# Mutating a nanobody against a Halopiger output domain protein

The target was the halobacterial output domain-containing protein from Halopiger: MSYTHIESENDDIIDHTFDSKTPPSIGVIHVICALENINPMDFPDEVGFRLHDHIDPKALDSIVAHDTAGPIEVHFDIEDYHVSVTESNRIRVVPPGSG

The starting nanobody, numbered sequentially rather than by an antibody scheme: QVQLQESGGGLVQAGGSLRLSCAASERDDSIRFSGWFRQGPGKEREFAAAIRLNSDRTYYADSVKGRFTISRDNDKNTVYLQMNSLKPDDTAVYYCAAGPYALWRLMRNPSRVAYWGQGTQVTVSS

This is the structural model for those sequences.
């Protein structure tokens, strides 16, 4: 698994574009870990839930398919965090009250 | 509806110890953390400690790390705060807290707490 360094932002928002070899399901975990100052290897133990409790990882990963006719953006919530993922593998996570 | 009841507060000399308890009136599977906030004289209510209920991972404010230990007894729906090496600056009303979030930034935010206790006074004399 390729690890991408993500800088935590002081505004409680992370917006990061991963390369095509990083599945969006992995990218979302890394962005949340950056926001929470968690080592990604410890994610399940630290947070006590799994990504599939909130969204199907296979479905999420499919939006970065090879060809699309137009822009695709998926929005969903994890623990009151708003998450968006685009077909270009841009991942944005906004915690509640950061607005 | 969950109700939280604190006990164990009181007057203690600096360097002493106290143990706070927080009993929940019933189990609520939507509650993901339990913990303690405190409000000192003239100050805003601030995070002190929390425990994530399905992993038992613990979290502490910097001001209490190494001196306070949070723990729980799942069979009794009770959370404990062991407070050692108490200082006069620890004087505060201590509030039990519980809520539905498992993320650290949410657990430490008072606006994300779903249930509060009534508070118990801790006074540390010099």
């Amino acid at each position: 698994m390729s690890y991408t360094h993500i800088e935590s932002e002081n505004d409680d928002i992370i917006d990061h574009t991963f390369d095509s070899k990083t599945p969006p399901s992995i990218g979302v975990i890394h962005v949340i870990c950056a926001l929470e100052n968690i080592n990604p290897m410890d994610f399940p133990d630290e947070v006590g839930f799994r990504l599939h409790d909130h969204i199907d990882p296979k479905a999420l990963d499919s939006i970065v398919a090879h060809d699309t006719a137009g822009p695709i953006e998926v929005h969903f919530d994890i623990e009151d965090y708003h998450v968006s993922v685009t077909e270009s593998n841009r991942i944005r996570v906004v915690p509640p009250g950061s607005g | 509806q969950v109700q939280l009841q604190e006990s164990g507060g009181g007057l203690v000399q600096a360097g002493g110890s106290l143990r706070l308890s927080c009993a929940a009136s019933e189990r609520d599977d939507s509650i993901r953390f339990s913990g303690w906030f405190r409000q000192g004289p003239g100050k805003e209510r601030e995070f002190a400690a929390a425990i994530r209920l399905n992993s038992d991972r613990t979290y502490y404010a910097d001001s209490v790390k190494g001196r306070f230990t949070i723990s729980r007894d799942n069979d009794k729906n009770t959370v404990y705060l062991q407070m050692n090496s108490l200082k006069p600056d620890d004087t505060a009303v201590y509030y039990c807290a519980a809520g539905p979030y498992a993320l650290w930034r949410l657990m430490r935010n008072p606006s994300r707490v779903a249930y509060w206790g009534q508070g118990t006074q801790v006074t540390v004399s010099s």

However plausible they look, all structures and binding effects here were computed, not measured.

## Leu106Ile

Per the model, Leu106Ile probably lowered affinity. Leu106, in CDR3, had rested against the target's Tyr81 and Pro96, and the mutant could not be placed reliably. Isoleucine branches closer to the backbone, which may have spoiled the fit against those rings.

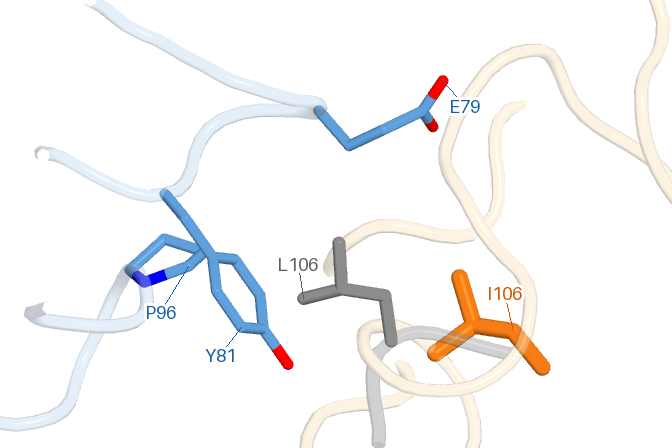
Leu106Ile laid onto the earlier pose, with the old side chain gray, the new one orange, and target Glu79, Tyr81 and Pro96 blue. The close-ups each come from a single predicted structure, whose polar contacts are dashed; the text goes by what most predictions agree on, which may be fewer bonds.

## Leu106Met

With Leu106Met, predicted binding diminished. The packing against target Tyr81 and Pro96 gave way to an uncertain pose. Since flexible methionine and branched isoleucine both lost ground, hydrophobicity alone was apparently not enough.

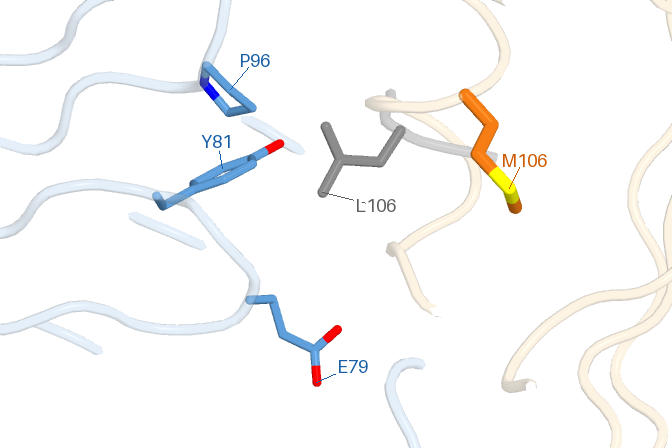
Leu106Met overlaid on the earlier pose, beside target Glu79, Tyr81 and Pro96.

## Arg112Phe

From what the model said, Arg112Phe likely weakened binding. This CDR3 arginine had leaned on target Pro96, while phenylalanine yielded no dependable pose. An aromatic ring can suit proline, but losing a positive charge may have been costly against so acidic a target.

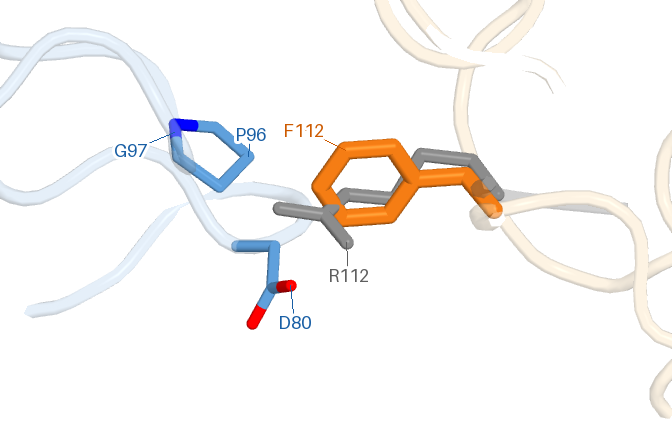
Arg112Phe on the earlier pose, with target Asp80, Pro96 and Gly97.

## Leu103Ile

The model suggested that Leu103Ile reduced affinity. Leu103 of CDR3 had nestled among target Glu36, Val47, Phe49, Glu79 and Tyr81. Even its isomer left the docking uncertain, hinting that this partly hydrophobic pocket was selective for shape.

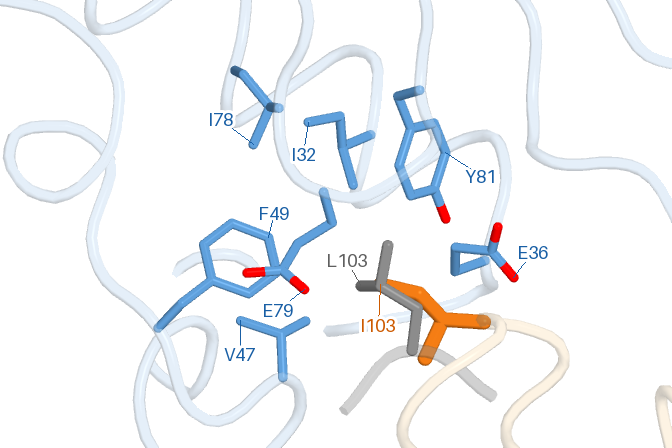
Leu103Ile among target Ile32, Glu36, Val47, Phe49, Ile78, Glu79 and Tyr81.

## Arg105Tyr

Mutant Arg105Tyr showed weaker computed binding. Arg105, also in CDR3, had formed a salt bridge with target Asp12 and hydrogen-bonded through its backbone to target Glu36. Tyrosine could not supply that charge, perhaps explaining why no convincing pose emerged.

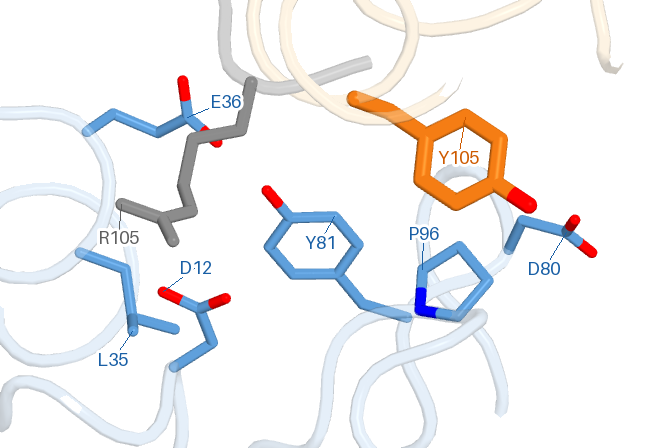
Arg105Tyr on the earlier pose, with target Asp12, Leu35, Glu36, Asp80, Tyr81 and Pro96.

## Leu103Phe

Going by the model, Leu103Phe likely diminished binding. Leucine's seat beside target Phe49 and Tyr81 gave way to an unreliable pose. Despite those aromatic neighbors, a ring was plausibly too bulky for the pocket.

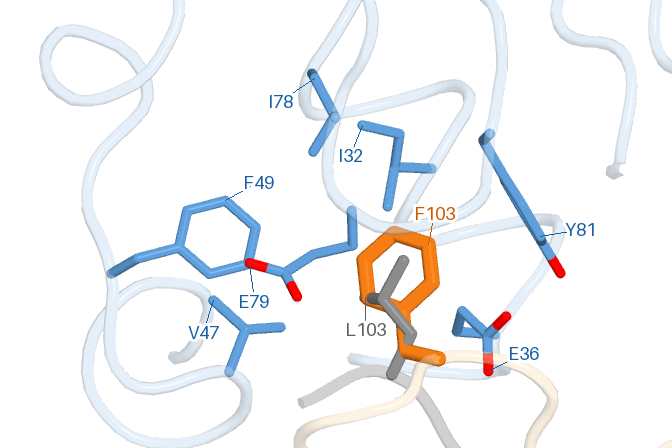
Leu103Phe among target Ile32, Glu36, Val47, Phe49, Ile78, Glu79 and Tyr81.

## Tyr59Phe

Per the model, Tyr59Phe probably boosted affinity, and this mutant replaced the starting design as the template. Tyr59 in CDR2 had hydrogen-bonded to the backbone of target Glu46, whereas phenylalanine, lacking the hydroxyl, made no lasting contact.

Nearby, binder Asn54 came to rest on target Val47, and binder Ser55 on target Glu46. Binder Leu103 traded target Val47 for Ile32. Releasing the hydrogen bond may have let the loops settle more favorably.

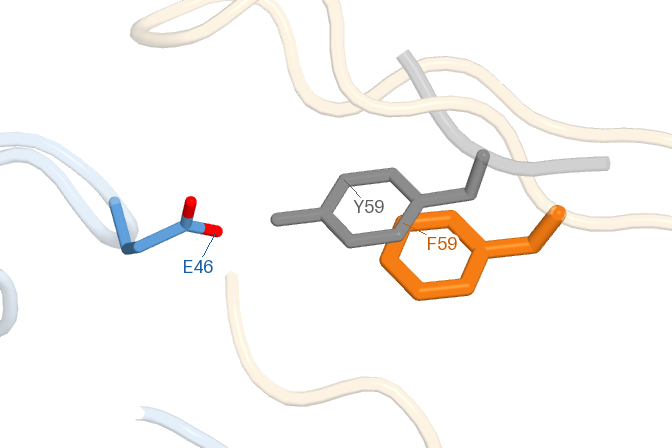
Tyr59Phe beside target Glu46.

## Ser55Met

With Ser55Met, predicted binding fell sharply. The small CDR2 serine had sat against target Glu46, and the mutant had no trustworthy pose. A long nonpolar side chain may have crowded that acidic residue.

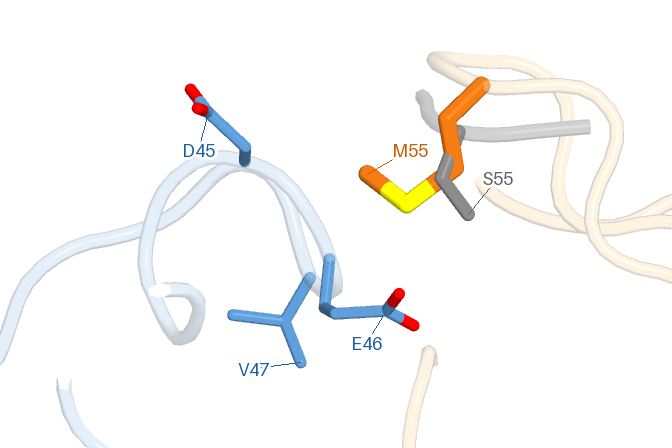
Ser55Met on the earlier pose, with target Asp45, Glu46 and Val47.

## Arg57His

From what the model said, Arg57His likely weakened binding. Arg57 in CDR2 had lain against target Glu46 and formed a salt bridge with it. Histidine left the pose in doubt, presumably because it is shorter and mostly neutral.

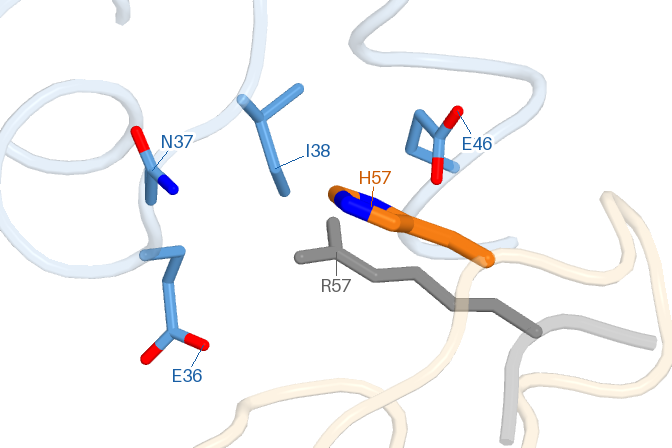
Arg57His near target Glu36, Asn37, Ile38 and Glu46.

## Asn54Met

The model indicated that Asn54Met raised affinity greatly, so it joined Tyr59Phe in the template. Asn54 in CDR2 had hydrogen-bonded to the backbone of target Asp45 and touched target Val47 and Gly48. Methionine instead lay along target Asp45 and Glu46, whose carbon atoms offer some nonpolar surface.

The pose shifted, too. Binder Arg32, in CDR1, picked up the contacts the asparagine had given up. Binder Arg52 lost its salt bridge to target Glu46 and its contact with target Val47, and binder Ser55 stopped packing against that glutamate. The gain may have reflected this whole rearrangement.

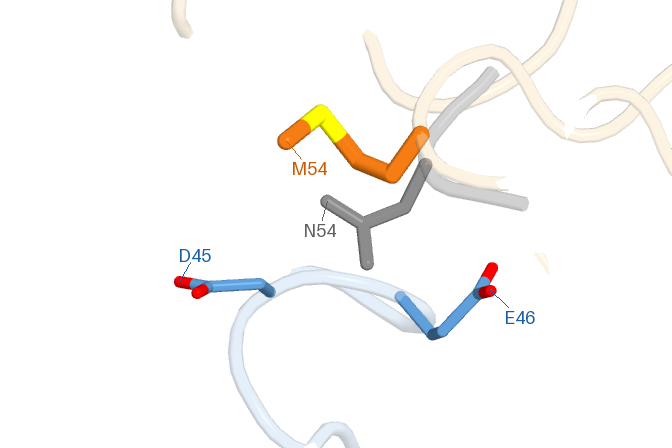
Asn54Met with target Asp45 and Glu46, the old binder laid onto the new pose.

## Arg105Ser

Mutant Arg105Ser had much weaker predicted binding. In this template, Arg105 stretched across target Tyr81, Pro95 and Pro96 and paired with target Asp12. Serine still touched Tyr81 and Pro96, but the salt bridge and hydrogen bonds were gone, suggesting that both reach and charge mattered.

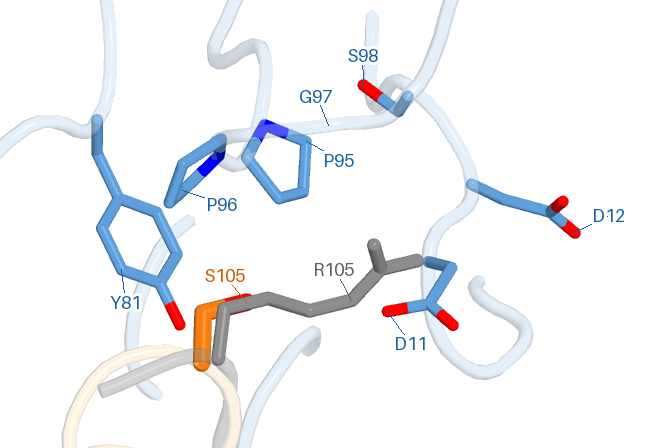
Arg105Ser with target Asp12, Tyr81, Pro95, Pro96 and their neighbors.

## Pro100Leu

Judging from the model, Pro100Leu likely enhanced binding, and it was carried into the template. Both proline and leucine at this CDR3 position only grazed target Val47 and Gly48, so direct contacts did not explain the gain. Binder Leu106 newly reached target Asp80, possibly because removing proline's constraint let the loop adjust.

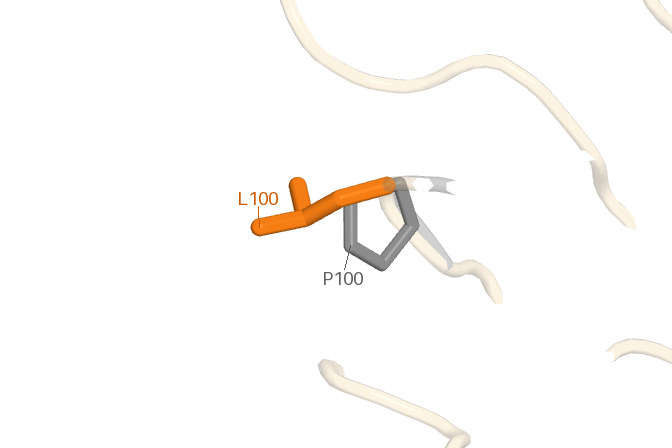
Pro100Leu, with no target residue near enough to be drawn.

## Ala102Ile

Per the model, Ala102Ile probably cut affinity severely. Ala102 in CDR3 had shared a backbone-to-backbone hydrogen bond with target Val47, and the mutant lacked a credible pose. A bulky, branched side chain may have kept the two backbones apart.

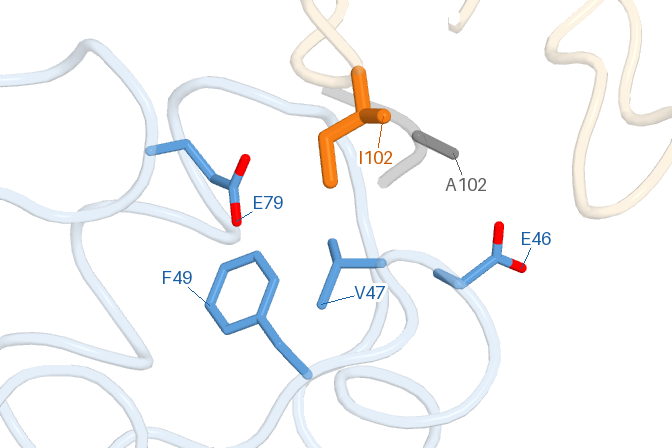
Ala102Ile near target Glu46, Val47, Phe49 and Glu79.

## Arg105Phe

With Arg105Phe, computed binding dropped steeply. Phenylalanine retained arginine's packing against target Tyr81, Pro95 and Pro96, but lost the salt bridge to target Asp12 and the hydrogen bonds to Tyr81 and Pro96. Alongside the tyrosine and serine results, this implied that packing could not replace arginine's polar interactions.

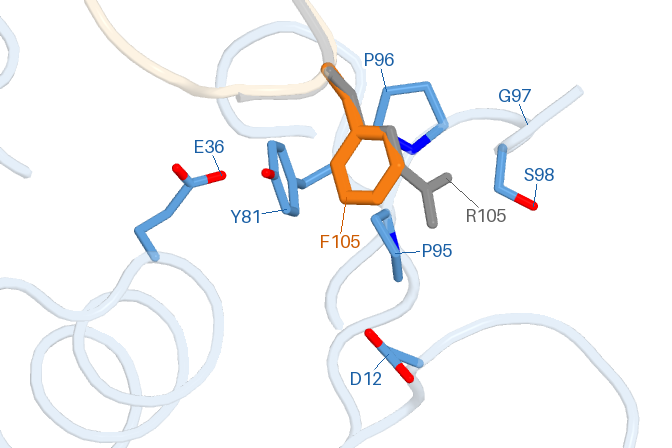
Arg105Phe with target Asp12, Glu36, Tyr81 and Pro95 through Ser98.

## Leu103Thr

From what the model said, Leu103Thr likely diminished binding a great deal. Leucine had contacted target Glu36, Val47, Phe49 and Tyr81, while smaller, more polar threonine gave no reliable placement. As with isoleucine and phenylalanine, the pocket seemed to prefer leucine's particular size and shape.

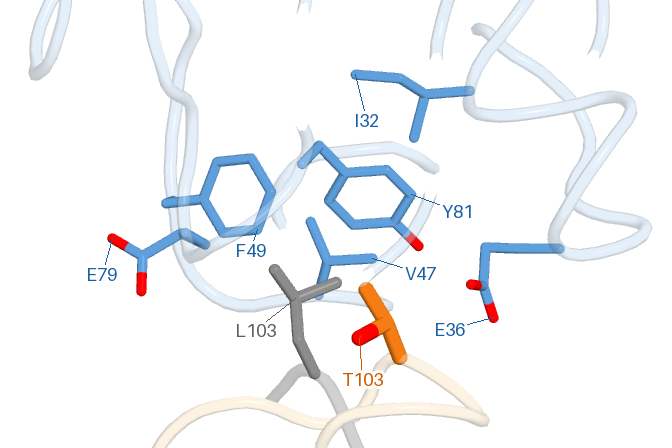
Leu103Thr among target Ile32, Glu36, Val47, Phe49, Glu79 and Tyr81.

## Tyr101Gly

The model suggested that Tyr101Gly lowered affinity drastically. This CDR3 tyrosine had covered target Gly48, Phe49 and Glu79, whereas glycine only brushed Glu79. In the shifted pose, binder Arg32 rearranged its contacts, binder Arg52 lost its hydrogen bond to target Glu36, and binder Arg52 and Arg57 gained salt bridges to target Glu46. Those apparently could not offset the missing ring and a possibly floppier loop.

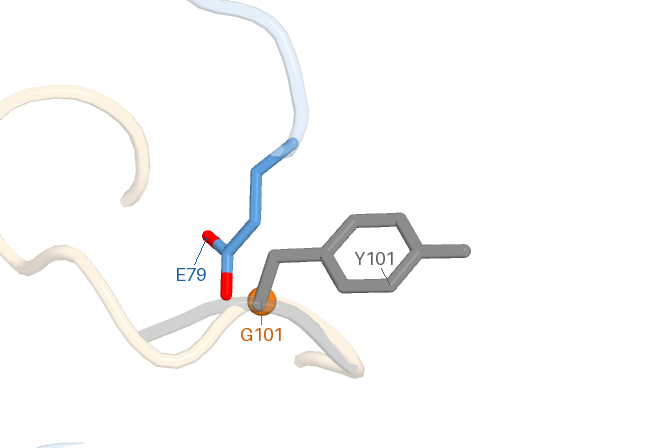
Tyr101Gly beside target Glu79, the old binder laid onto the new pose.

## Arg52Asn

Mutant Arg52Asn showed far weaker predicted binding. Arg52 in CDR2 had held target Glu36 by a salt bridge and a hydrogen bond to its backbone, while resting on target Ile38 and Glu46. Asparagine hydrogen-bonded to Glu46 instead.

As the pose moved, binder Arg32 lost contacts with target Asp45 and Val47, and binder Met54 left target Glu46. The long, charged arginine had probably helped position the other contacts.

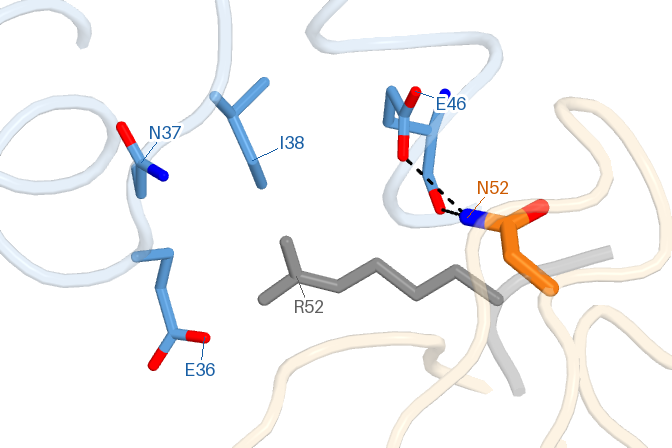
Arg52Asn near target Glu36, Asn37, Ile38 and Glu46.

## Final sequence and design lessons

The best design was Asn54Met/Tyr59Phe/Pro100Leu, with a confidently modelled interface and far better predicted binding than the start: QVQLQESGGGLVQAGGSLRLSCAASERDDSIRFSGWFRQGPGKEREFAAAIRLMSDRTFYADSVKGRFTISRDNDKNTVYLQMNSLKPDDTAVYYCAAGLYALWRLMRNPSRVAYWGQGTQVTVSS

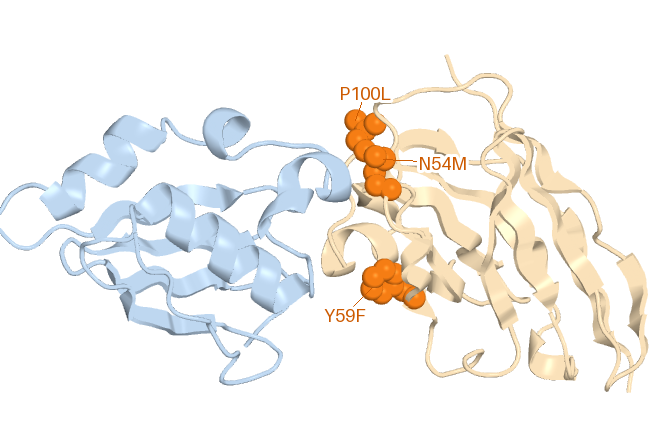
The final complex, with the target pale blue, the binder pale orange and the Asn54Met/Tyr59Phe/Pro100Leu side chains as orange spheres.

The predictions favored a CDR3 fitted closely around target Val47, Phe49 and Tyr81. That meant tyrosine's ring at binder position 101, a small alanine at 102, and leucine at 103 and 106. Around this core they favored arginines facing the target's acids: binder Arg52 with Glu36, binder Arg105 with Asp12, and binder Arg112 with Glu79 and Asp80. Binder Arg32 and Arg57 ended up hydrogen-bonded to the target's backbone.

Predicted gains came from outside the core, with methionine at binder position 54, phenylalanine at 59 and leucine at 100, each accompanied by contact changes elsewhere. The predictions argued against adding bulk at 55 or 102, stripping the ring from 101, reshaping the leucines at 103 and 106, and replacing the arginines at 52, 57, 105 or 112 with neutral residues.